Q: The target is a TrmB N-terminal domain-containing transcription regulator from Candidatus Thorarchaeota, and the starting design is a 63-residue minibinder.

Target: MSENANLFTKGFENPSDLLCCAFGLRSTEIDTYFALVSGPKTVKQIATLIGRDRSTVQRVIQKLVKKGLIEGEERAFDRGGTYNVYSAISPDEVREEILARLERWYEETRRFLLDPWPEPPG

Starting design: SSKRERIIRAAKRLMRREVREFRRMLRRDGMSPEEIEKMARKAKKFLGPFYAKMAEEIFEELQ

Folding the sequences together gives this model.
């Protein structure tokens, strides 16, 4: 990992700021991700844990799935019907993805700034 | 020097482009304009010093 990617991440005070800026997440969405790190949960369990209604939790879950931060698994009730259980992608894997993005971004930015610049029209 | 000033301006343009892309992402996610600006200000706070440092390093490299 490049030294400059480490300097960039060093400016963040906590993991929440990093997730906010890397994935565009609100605090509720970040809280939901970390609640799922402790173990798989249903929508109902998440709603109880973060103190929000089911519709809010569903929107949060859809965003986190789209961003690749959680996965859903369908399970069946003993009496029929189905429900979903959600699990977080590990914080180590998320950290690795963020660092890889920062390295690519740093290399591209450096390359752009090093390329010769046209003179202003005179 | 005028070379230093030009590199700094270029780095600022690149930073503004990154912030615009960040705003687009937040808009696609359905955030309100007020919340987008709040998050964009946070992103600029972390990106600004980084781009300033890169611009200085590039200027020194070209000397």

How does the binder sit?

A: It lays two helices against the target. Binder F22, L26 and M39 cover the patch around target C20, C21 and G24, while binder L14, F50, Y51, M54 and I58 line the target helix from W105 to L114. Salt bridges join binder D29 to target K63 and K67, binder K42 to target D17, and binder E61 to target R110. All structures and binding effects here are computed, not measured, and may be mistaken.

Q: True or false: with the starting design as the baseline, M25I/F46N would favor binding.

A: False; it is predicted to disfavor binding strongly. Binder M25 only grazes target F23, G24 and K67, and binder F46 grazes target C21, yet the mutant cannot be placed reliably. Such light contacts don't explain so large a loss.

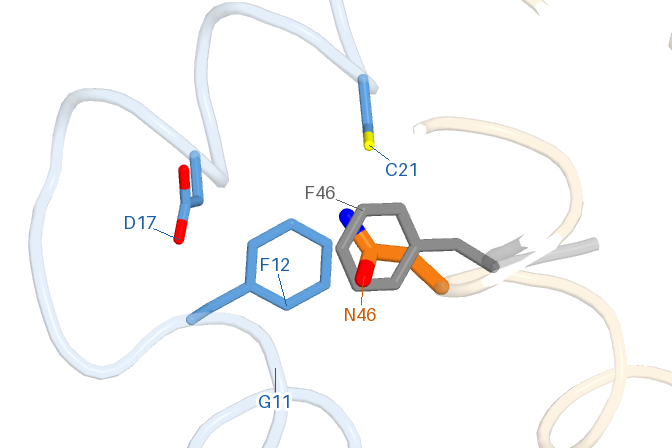
Binder F46N near target F12, D17 and C21, with the old side chain gray, the new one orange and target residues blue. Only one of the repeated predictions is pictured each time, with dashes for its possible hydrogen bonds; the text goes by what most predictions agree on, which may be fewer bonds.

Q: Can M25Q/E35Q be regarded as beneficial for engaging the target?

A: No, it is predicted to be very detrimental, with no dependable binding arrangement. Binder M25 turns polar, and E35 loses its charge near target R26. Both mutants so far replace M25, which suggests it matters, though neither isolates it.

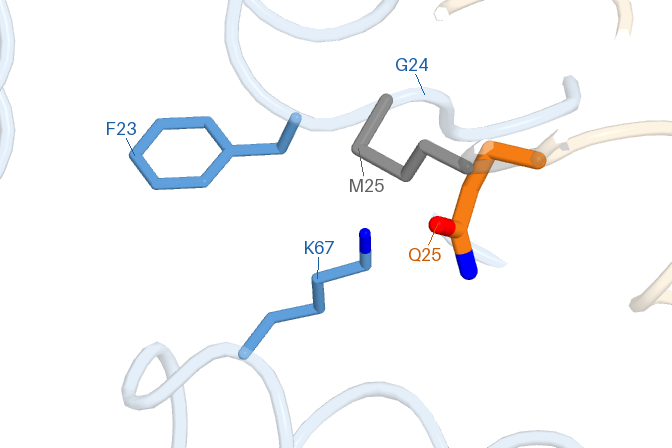
Binder M25Q beside target F23, G24 and K67.

Q: Say whether R6M/E61Q raises binding.

A: It doesn't; predicted binding is flat. In the binder's first helix, M6 reaches target W117 and P120, where arginine has no lasting contact. In the second, Q61 trades the salt bridge with target R110 for a hydrogen bond. Gain and loss may cancel, and the baseline stays.

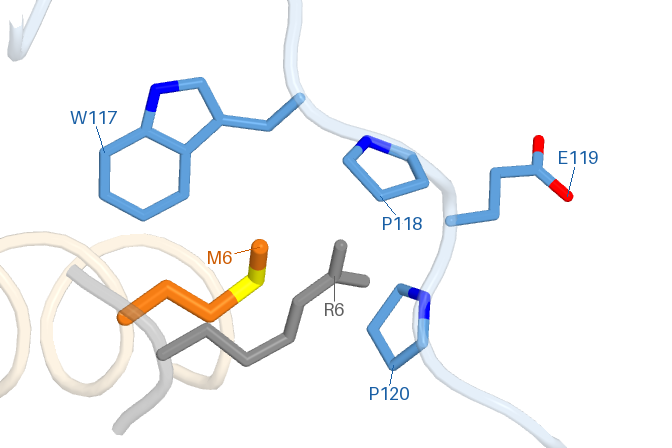
Binder R6M with target W117, E119 and P120.

Q: Assume M39K/F50L is introduced. Is binding predicted to drop?

A: Yes, steeply, and the binder has no reliable placement. Binder M39 normally rests against target C20 and G24, and binder F50 against target W105. Burying a lysine's charge could be costly, but this pair doesn't separate that from losing the ring.

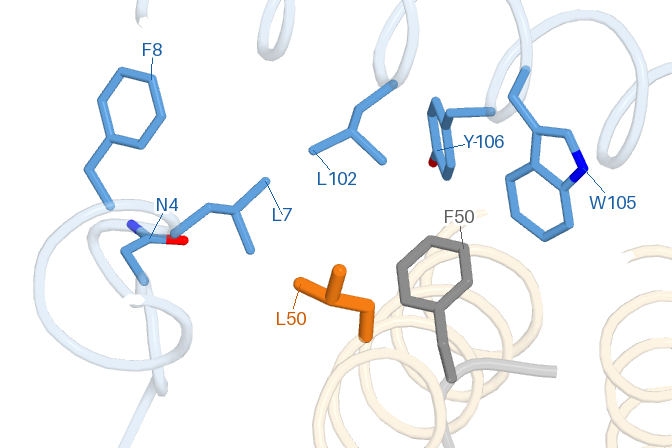
Binder F50L among target F8, L102, W105 and Y106.

Q: Is E35D/F50L deleterious to binding?

A: No; it is predicted to be advantageous, and becomes the baseline. Binder D35 forms a salt bridge with target R26, which the longer glutamate only brushes. Binder L50 keeps target W105 and adds F12. Since leucine is acceptable here, M39K looks the likelier cause of the previous loss.

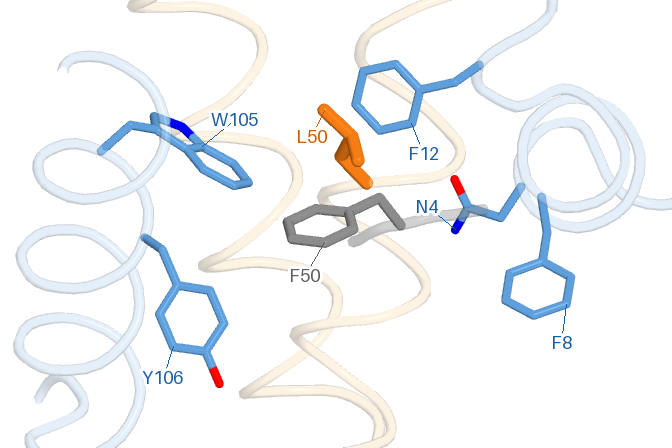
Binder F50L with target F8, F12 and W105.

Q: True or false: relative to this new baseline, R13M/K45H would favor binding.

A: False; modelled binding is unaffected, so neither mutation is kept. Binder position 13 exchanges target W117 for F112, one aromatic neighbor for another, while position 45 makes no consistent contact with either side chain.

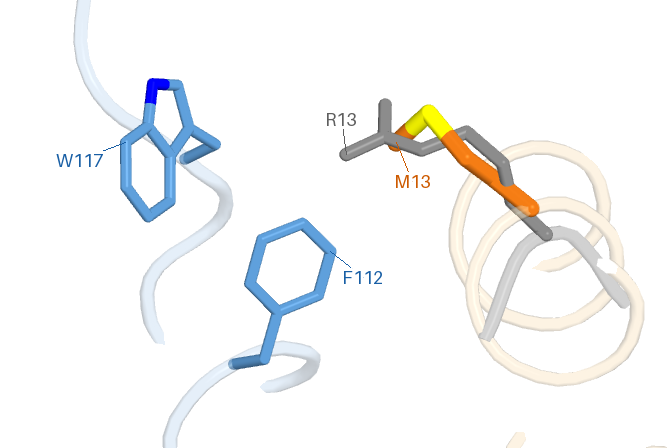
Binder R13M near target F112 and W117.

Q: Can K45N/F46R be considered beneficial?

A: No, it is computed to be highly detrimental, leaving no trustworthy bound structure. Binder K45 has no stable partner, but in this baseline F46 nestles against target F12, D17, L18 and C21. That largely nonpolar patch probably accommodates arginine poorly, despite the aspartate.

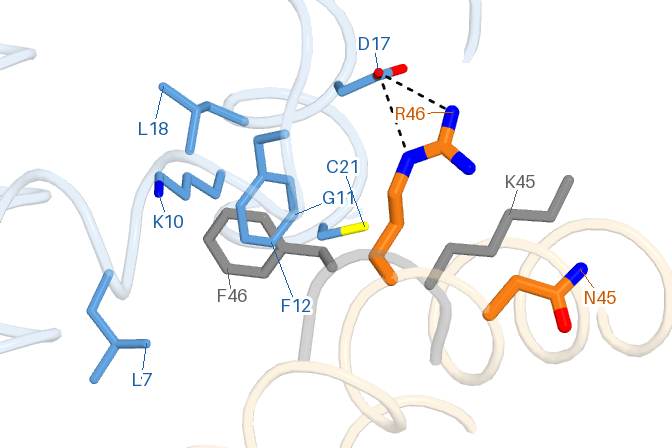
Binder K45N/F46R with target F12, D17, L18 and C21.

Q: Say whether K42I/F46M raises binding.

A: It doesn't; it lowers predicted binding sharply. The mutations replace binder K42, now lying against target C20, and the ring beside target F12. Both newcomers are hydrophobic, so that property alone seems insufficient, but the mutant's placement is too uncertain to show why.

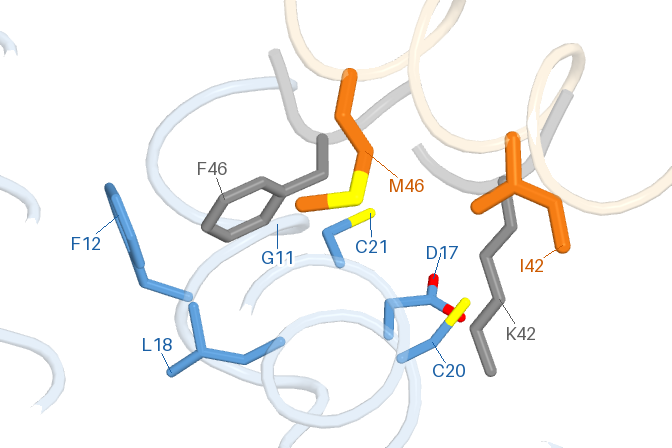
Binder K42I/F46M facing target F12, D17, C20 and C21.

Q: Suppose R6H/A43W is introduced. Is binding predicted to drop?

A: Yes, by a lot, and no convincing complex emerges. Binder R6 has a salt bridge to target E119 in this baseline, and binder A43 just reaches target C21. Tryptophan may be too bulky there, although losing the arginine could contribute.

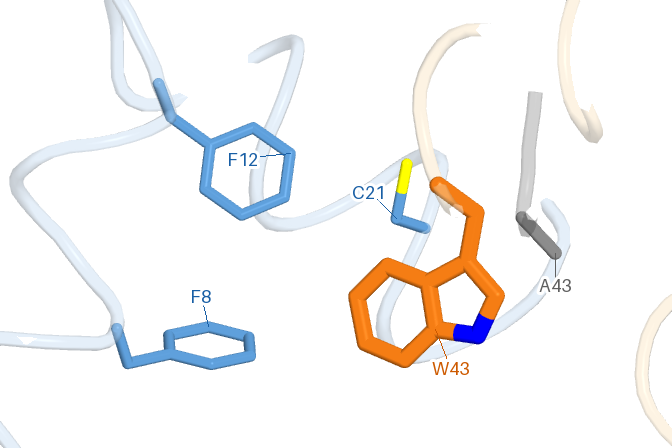
Binder A43W near target F8, F12 and C21.

Q: Is F46S/G48F deleterious to binding?

A: Yes, it is predicted to be deleterious. Binder S46 retains target F12 but gives up D17, L18 and C21, while binder F48 finds no steady partner. A small, polar serine probably leaves the patch poorly covered.

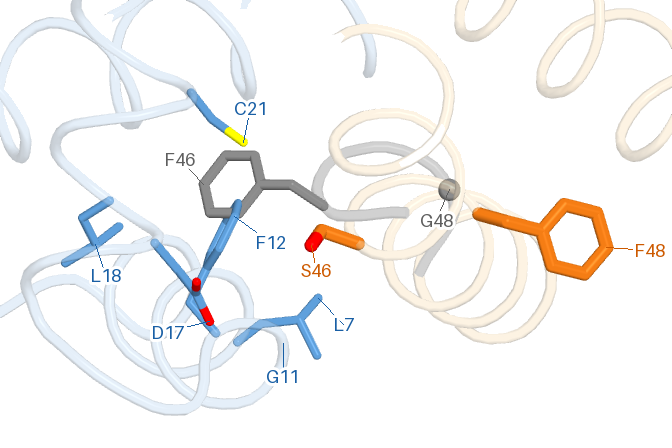
Binder F46S/G48F with target F12, D17, L18 and C21.

Q: True or false: P49K/M54L would favor binding.

A: False; it is expected to disfavor binding. Binder position 49 has no lasting contact before or after. Binder L54 keeps target W105, Y106 and T109 but exchanges R110 for L113. Flexible, unbranched methionine may follow this helical surface better.

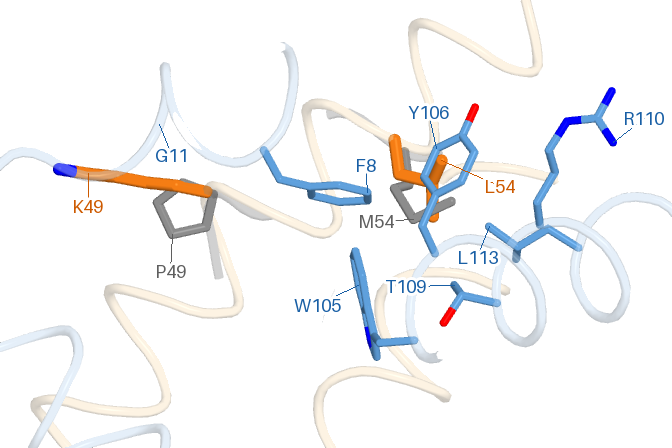
Binder P49K/M54L with target W105, Y106, T109, R110 and L113.

Q: Can M31Y/A43Y be regarded as beneficial?

A: Yes, it is predicted to be beneficial, and both mutations join the baseline. In the binder's loop, Y31 keeps methionine's contact with target R26, adds E29 and K63, and hydrogen bonds to E29 and the G24 backbone. Binder Y43 settles against target C21, which alanine hardly reaches, so that position can take a ring despite the tryptophan result. Either tyrosine or both could supply the gain.

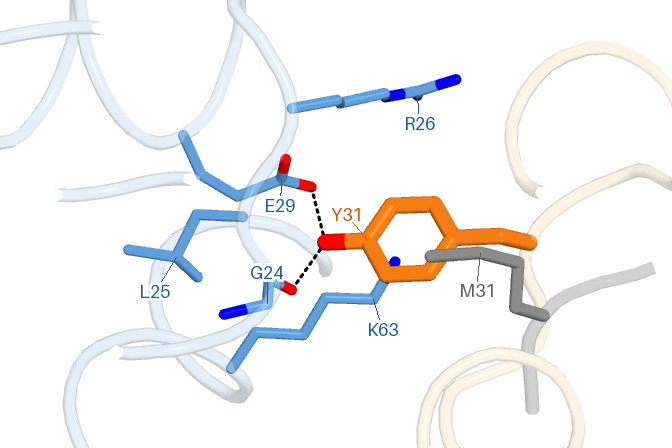
Binder M31Y among target G24, R26, E29 and K63.

Q: Say whether K42L/P49K raises binding.

A: It does in the prediction, and this mutant becomes the baseline. Binder position 42 gives up a salt bridge with target D17, but leucine fits against D17, C20 and C21. Elsewhere, binder E18 gains a hydrogen bond to target W105 as binder Y51 loses its own. K49 makes no stable contact, so leucine's nonpolar packing is the likelier explanation, though it isn't tested alone.

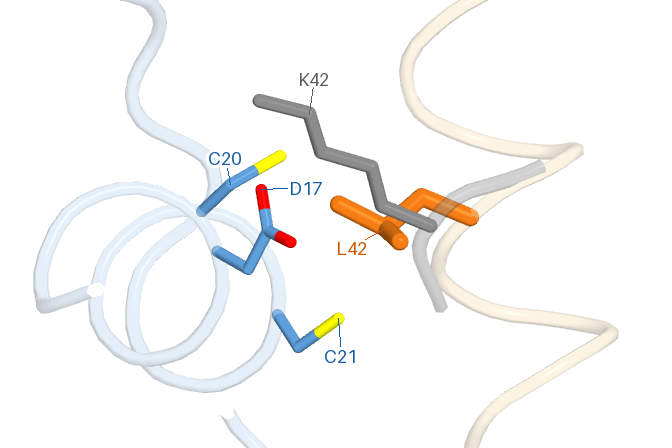
Binder K42L beside target D17, C20 and C21.

Q: Assume E57R/E61L is introduced. Is binding predicted to drop?

A: Yes, it is predicted to drop. Binder E57 hydrogen bonds to target N4 and Y106, and binder E61 pairs with target R110. Their replacements make only glancing contact. Removing both acids and adding a positive charge plausibly suits the surroundings of R110 poorly.

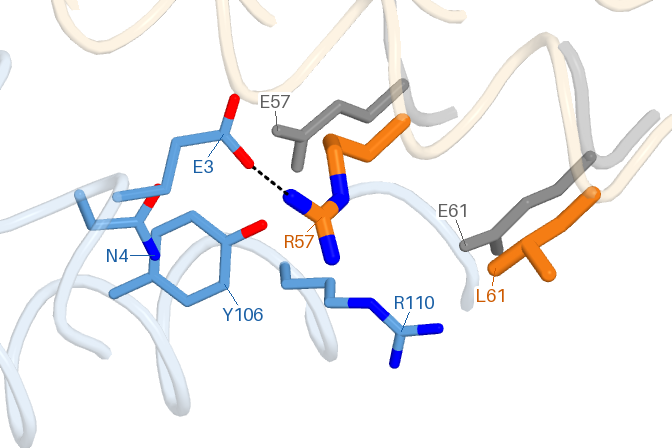
Binder E57R/E61L with target E3, N4, Y106 and R110.

Q: Is E18N/M54F deleterious to binding?

A: Yes, severely so in the prediction. The shorter binder N18 loses the hydrogen bond to target W105. Binder F54 keeps methionine's neighbors and adds target L113, but binder A11, F46 and I58 lose touch with target L113, C21 and R110, respectively. The missing bond, a ring that disturbs the fit, or both could be responsible.

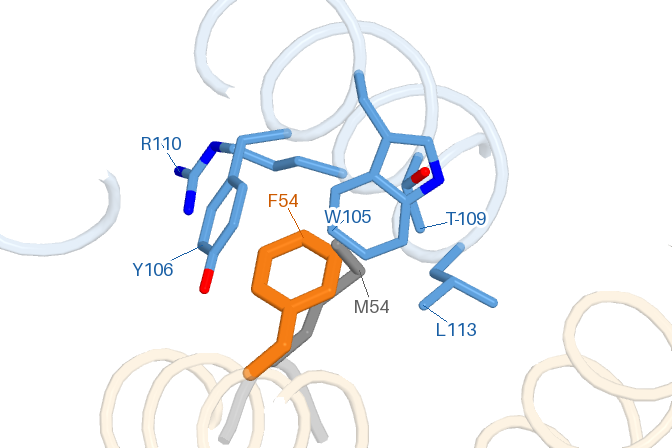
Binder M54F against target W105, Y106, T109, R110 and L113.

Q: True or false: E18H/L50M would favor binding.

A: False; computed binding is far weaker. Binder H18 touches target W105 without glutamate's hydrogen bond, while binder M50 keeps W105 and adds target F8. Both replacements of E18 lose that bond and fare badly, which points to its importance, although each comes with another mutation.

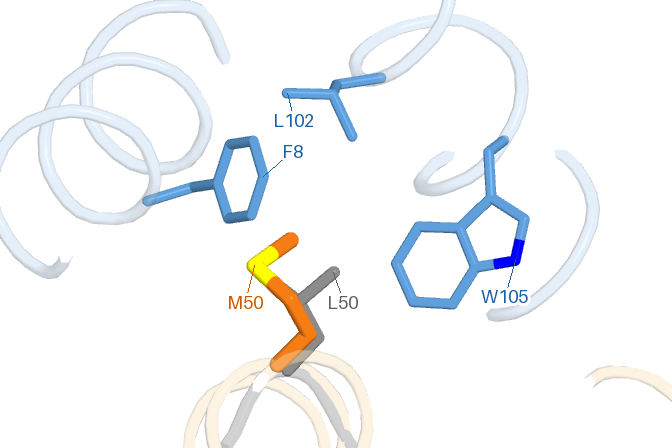
Binder L50M near target F8, L102 and W105.

Q: Can Y31H/F46I be counted as beneficial?

A: No, it is predicted to be inconsequential, and the baseline stands. Binder H31 keeps target R26 and the hydrogen bond to the G24 backbone, but loses E29 and K63. Binder I46 keeps target F8 and F12, but loses C21. The retained contacts may be the ones that count most.

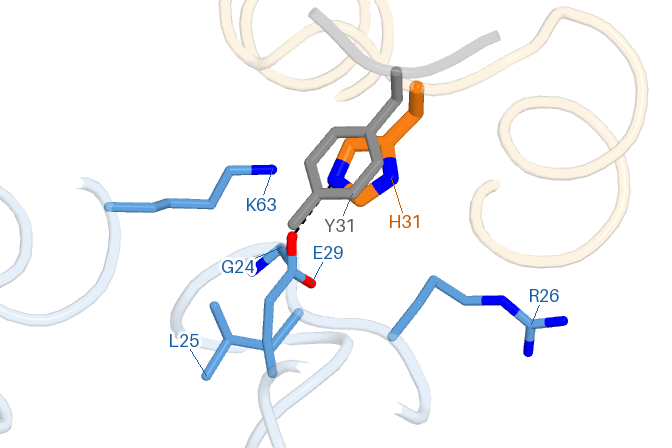
Binder Y31H with target G24, R26, E29 and K63.

Q: Say whether R6W/E57D raises binding.

A: It doesn't; expected binding stays level, and neither mutation carries forward. Binder R6 has no steady contact in this baseline, whereas W6 lies against target W117 and E119. Binder D57 keeps the hydrogen bond to target Y106 and loses the one to N4. As with R6M, added contact near target W117 comes with no net gain.

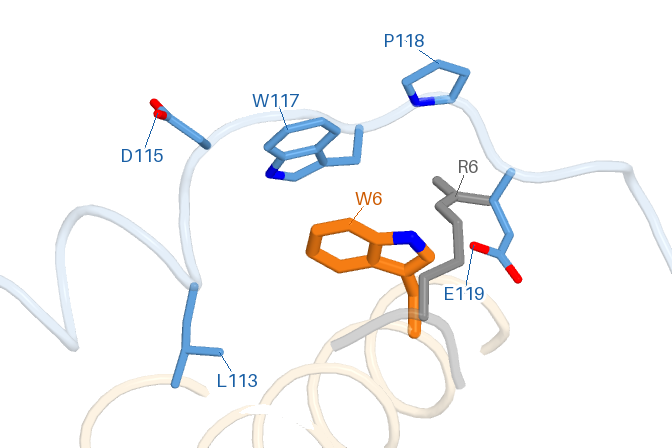
Binder R6W near target W117, P118 and E119.

Q: Suppose L42Y/I58F is introduced. Is binding predicted to drop?

A: Yes, greatly. Binder Y42 only skims target D17 and C21 and loses C20, undoing leucine's close fit. Binder F58 keeps target R110, L113 and L114, but neighboring binder M54 loses R110. One or both rings may be too large for their sites.

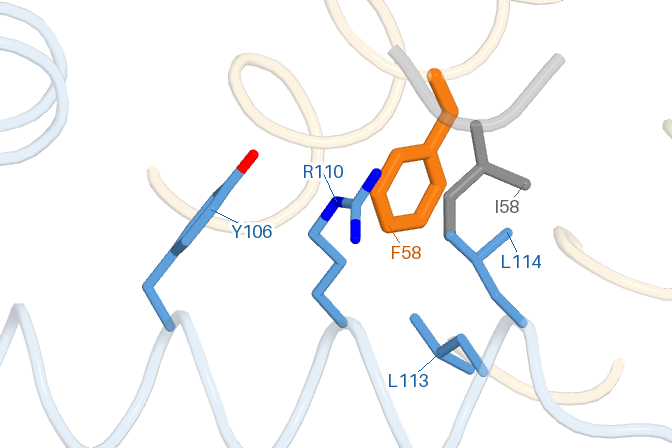
Binder I58F beside target Y106, R110, L113 and L114.

Q: Which design comes out best overall?

A: The one carrying M31Y/E35D/K42L/A43Y/P49K/F50L. It is predicted to bind far better than the start, and its interface is modelled with confidence.

Final design: SSKRERIIRAAKRLMRREVREFRRMLRRDGYSPEDIEKMARLYKKFLGKLYAKMAEEIFEELQ

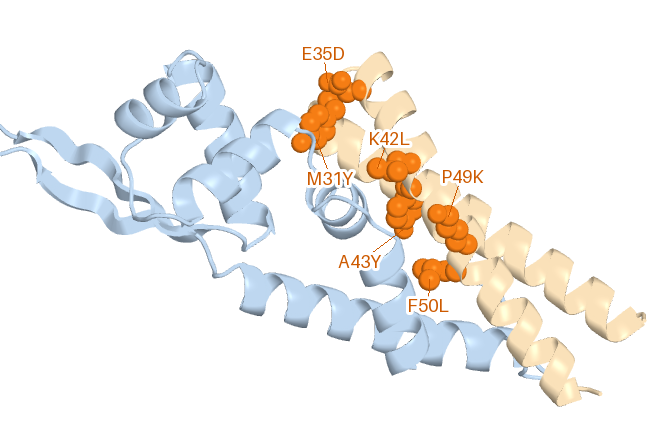
The whole final complex, with the target pale blue, the binder pale orange and side chains that differ from the start as orange spheres.

Q: What does this target want from a binder?

A: The predictions favor closely fitted nonpolar side chains bordered by specific polar contacts, though paired mutations make each position's preference an inference. Over target F8, F12, C20, C21 and G24, they favor binder M39, L42 and Y43, with phenylalanine at 46 and isoleucine tolerated there. Nearby, they favor binder D35 pairing with target R26, and a ring at binder position 31 that hydrogen bonds to the target's G24 backbone.

Along the target's W105 helix, they favor binder L50, M54 and I58 for packing. The polar partners are binder E18 for target W105, an acid at binder 57 for target Y106, and glutamate or glutamine at binder 61 for target R110. Binder A11, L14, F22, L26, D29 and Y51 also form the interface, but are never varied.

The predictions argue against lysine at binder 39, polar or charged residues at 46, aromatic rings at 42, 54 or 58, replacing E18 or M25, and removing the acids at 57 and 61 together. Shape appears to matter as well as hydrophobicity, since K42I/F46M fares badly where L42 with F46 or I46 does well.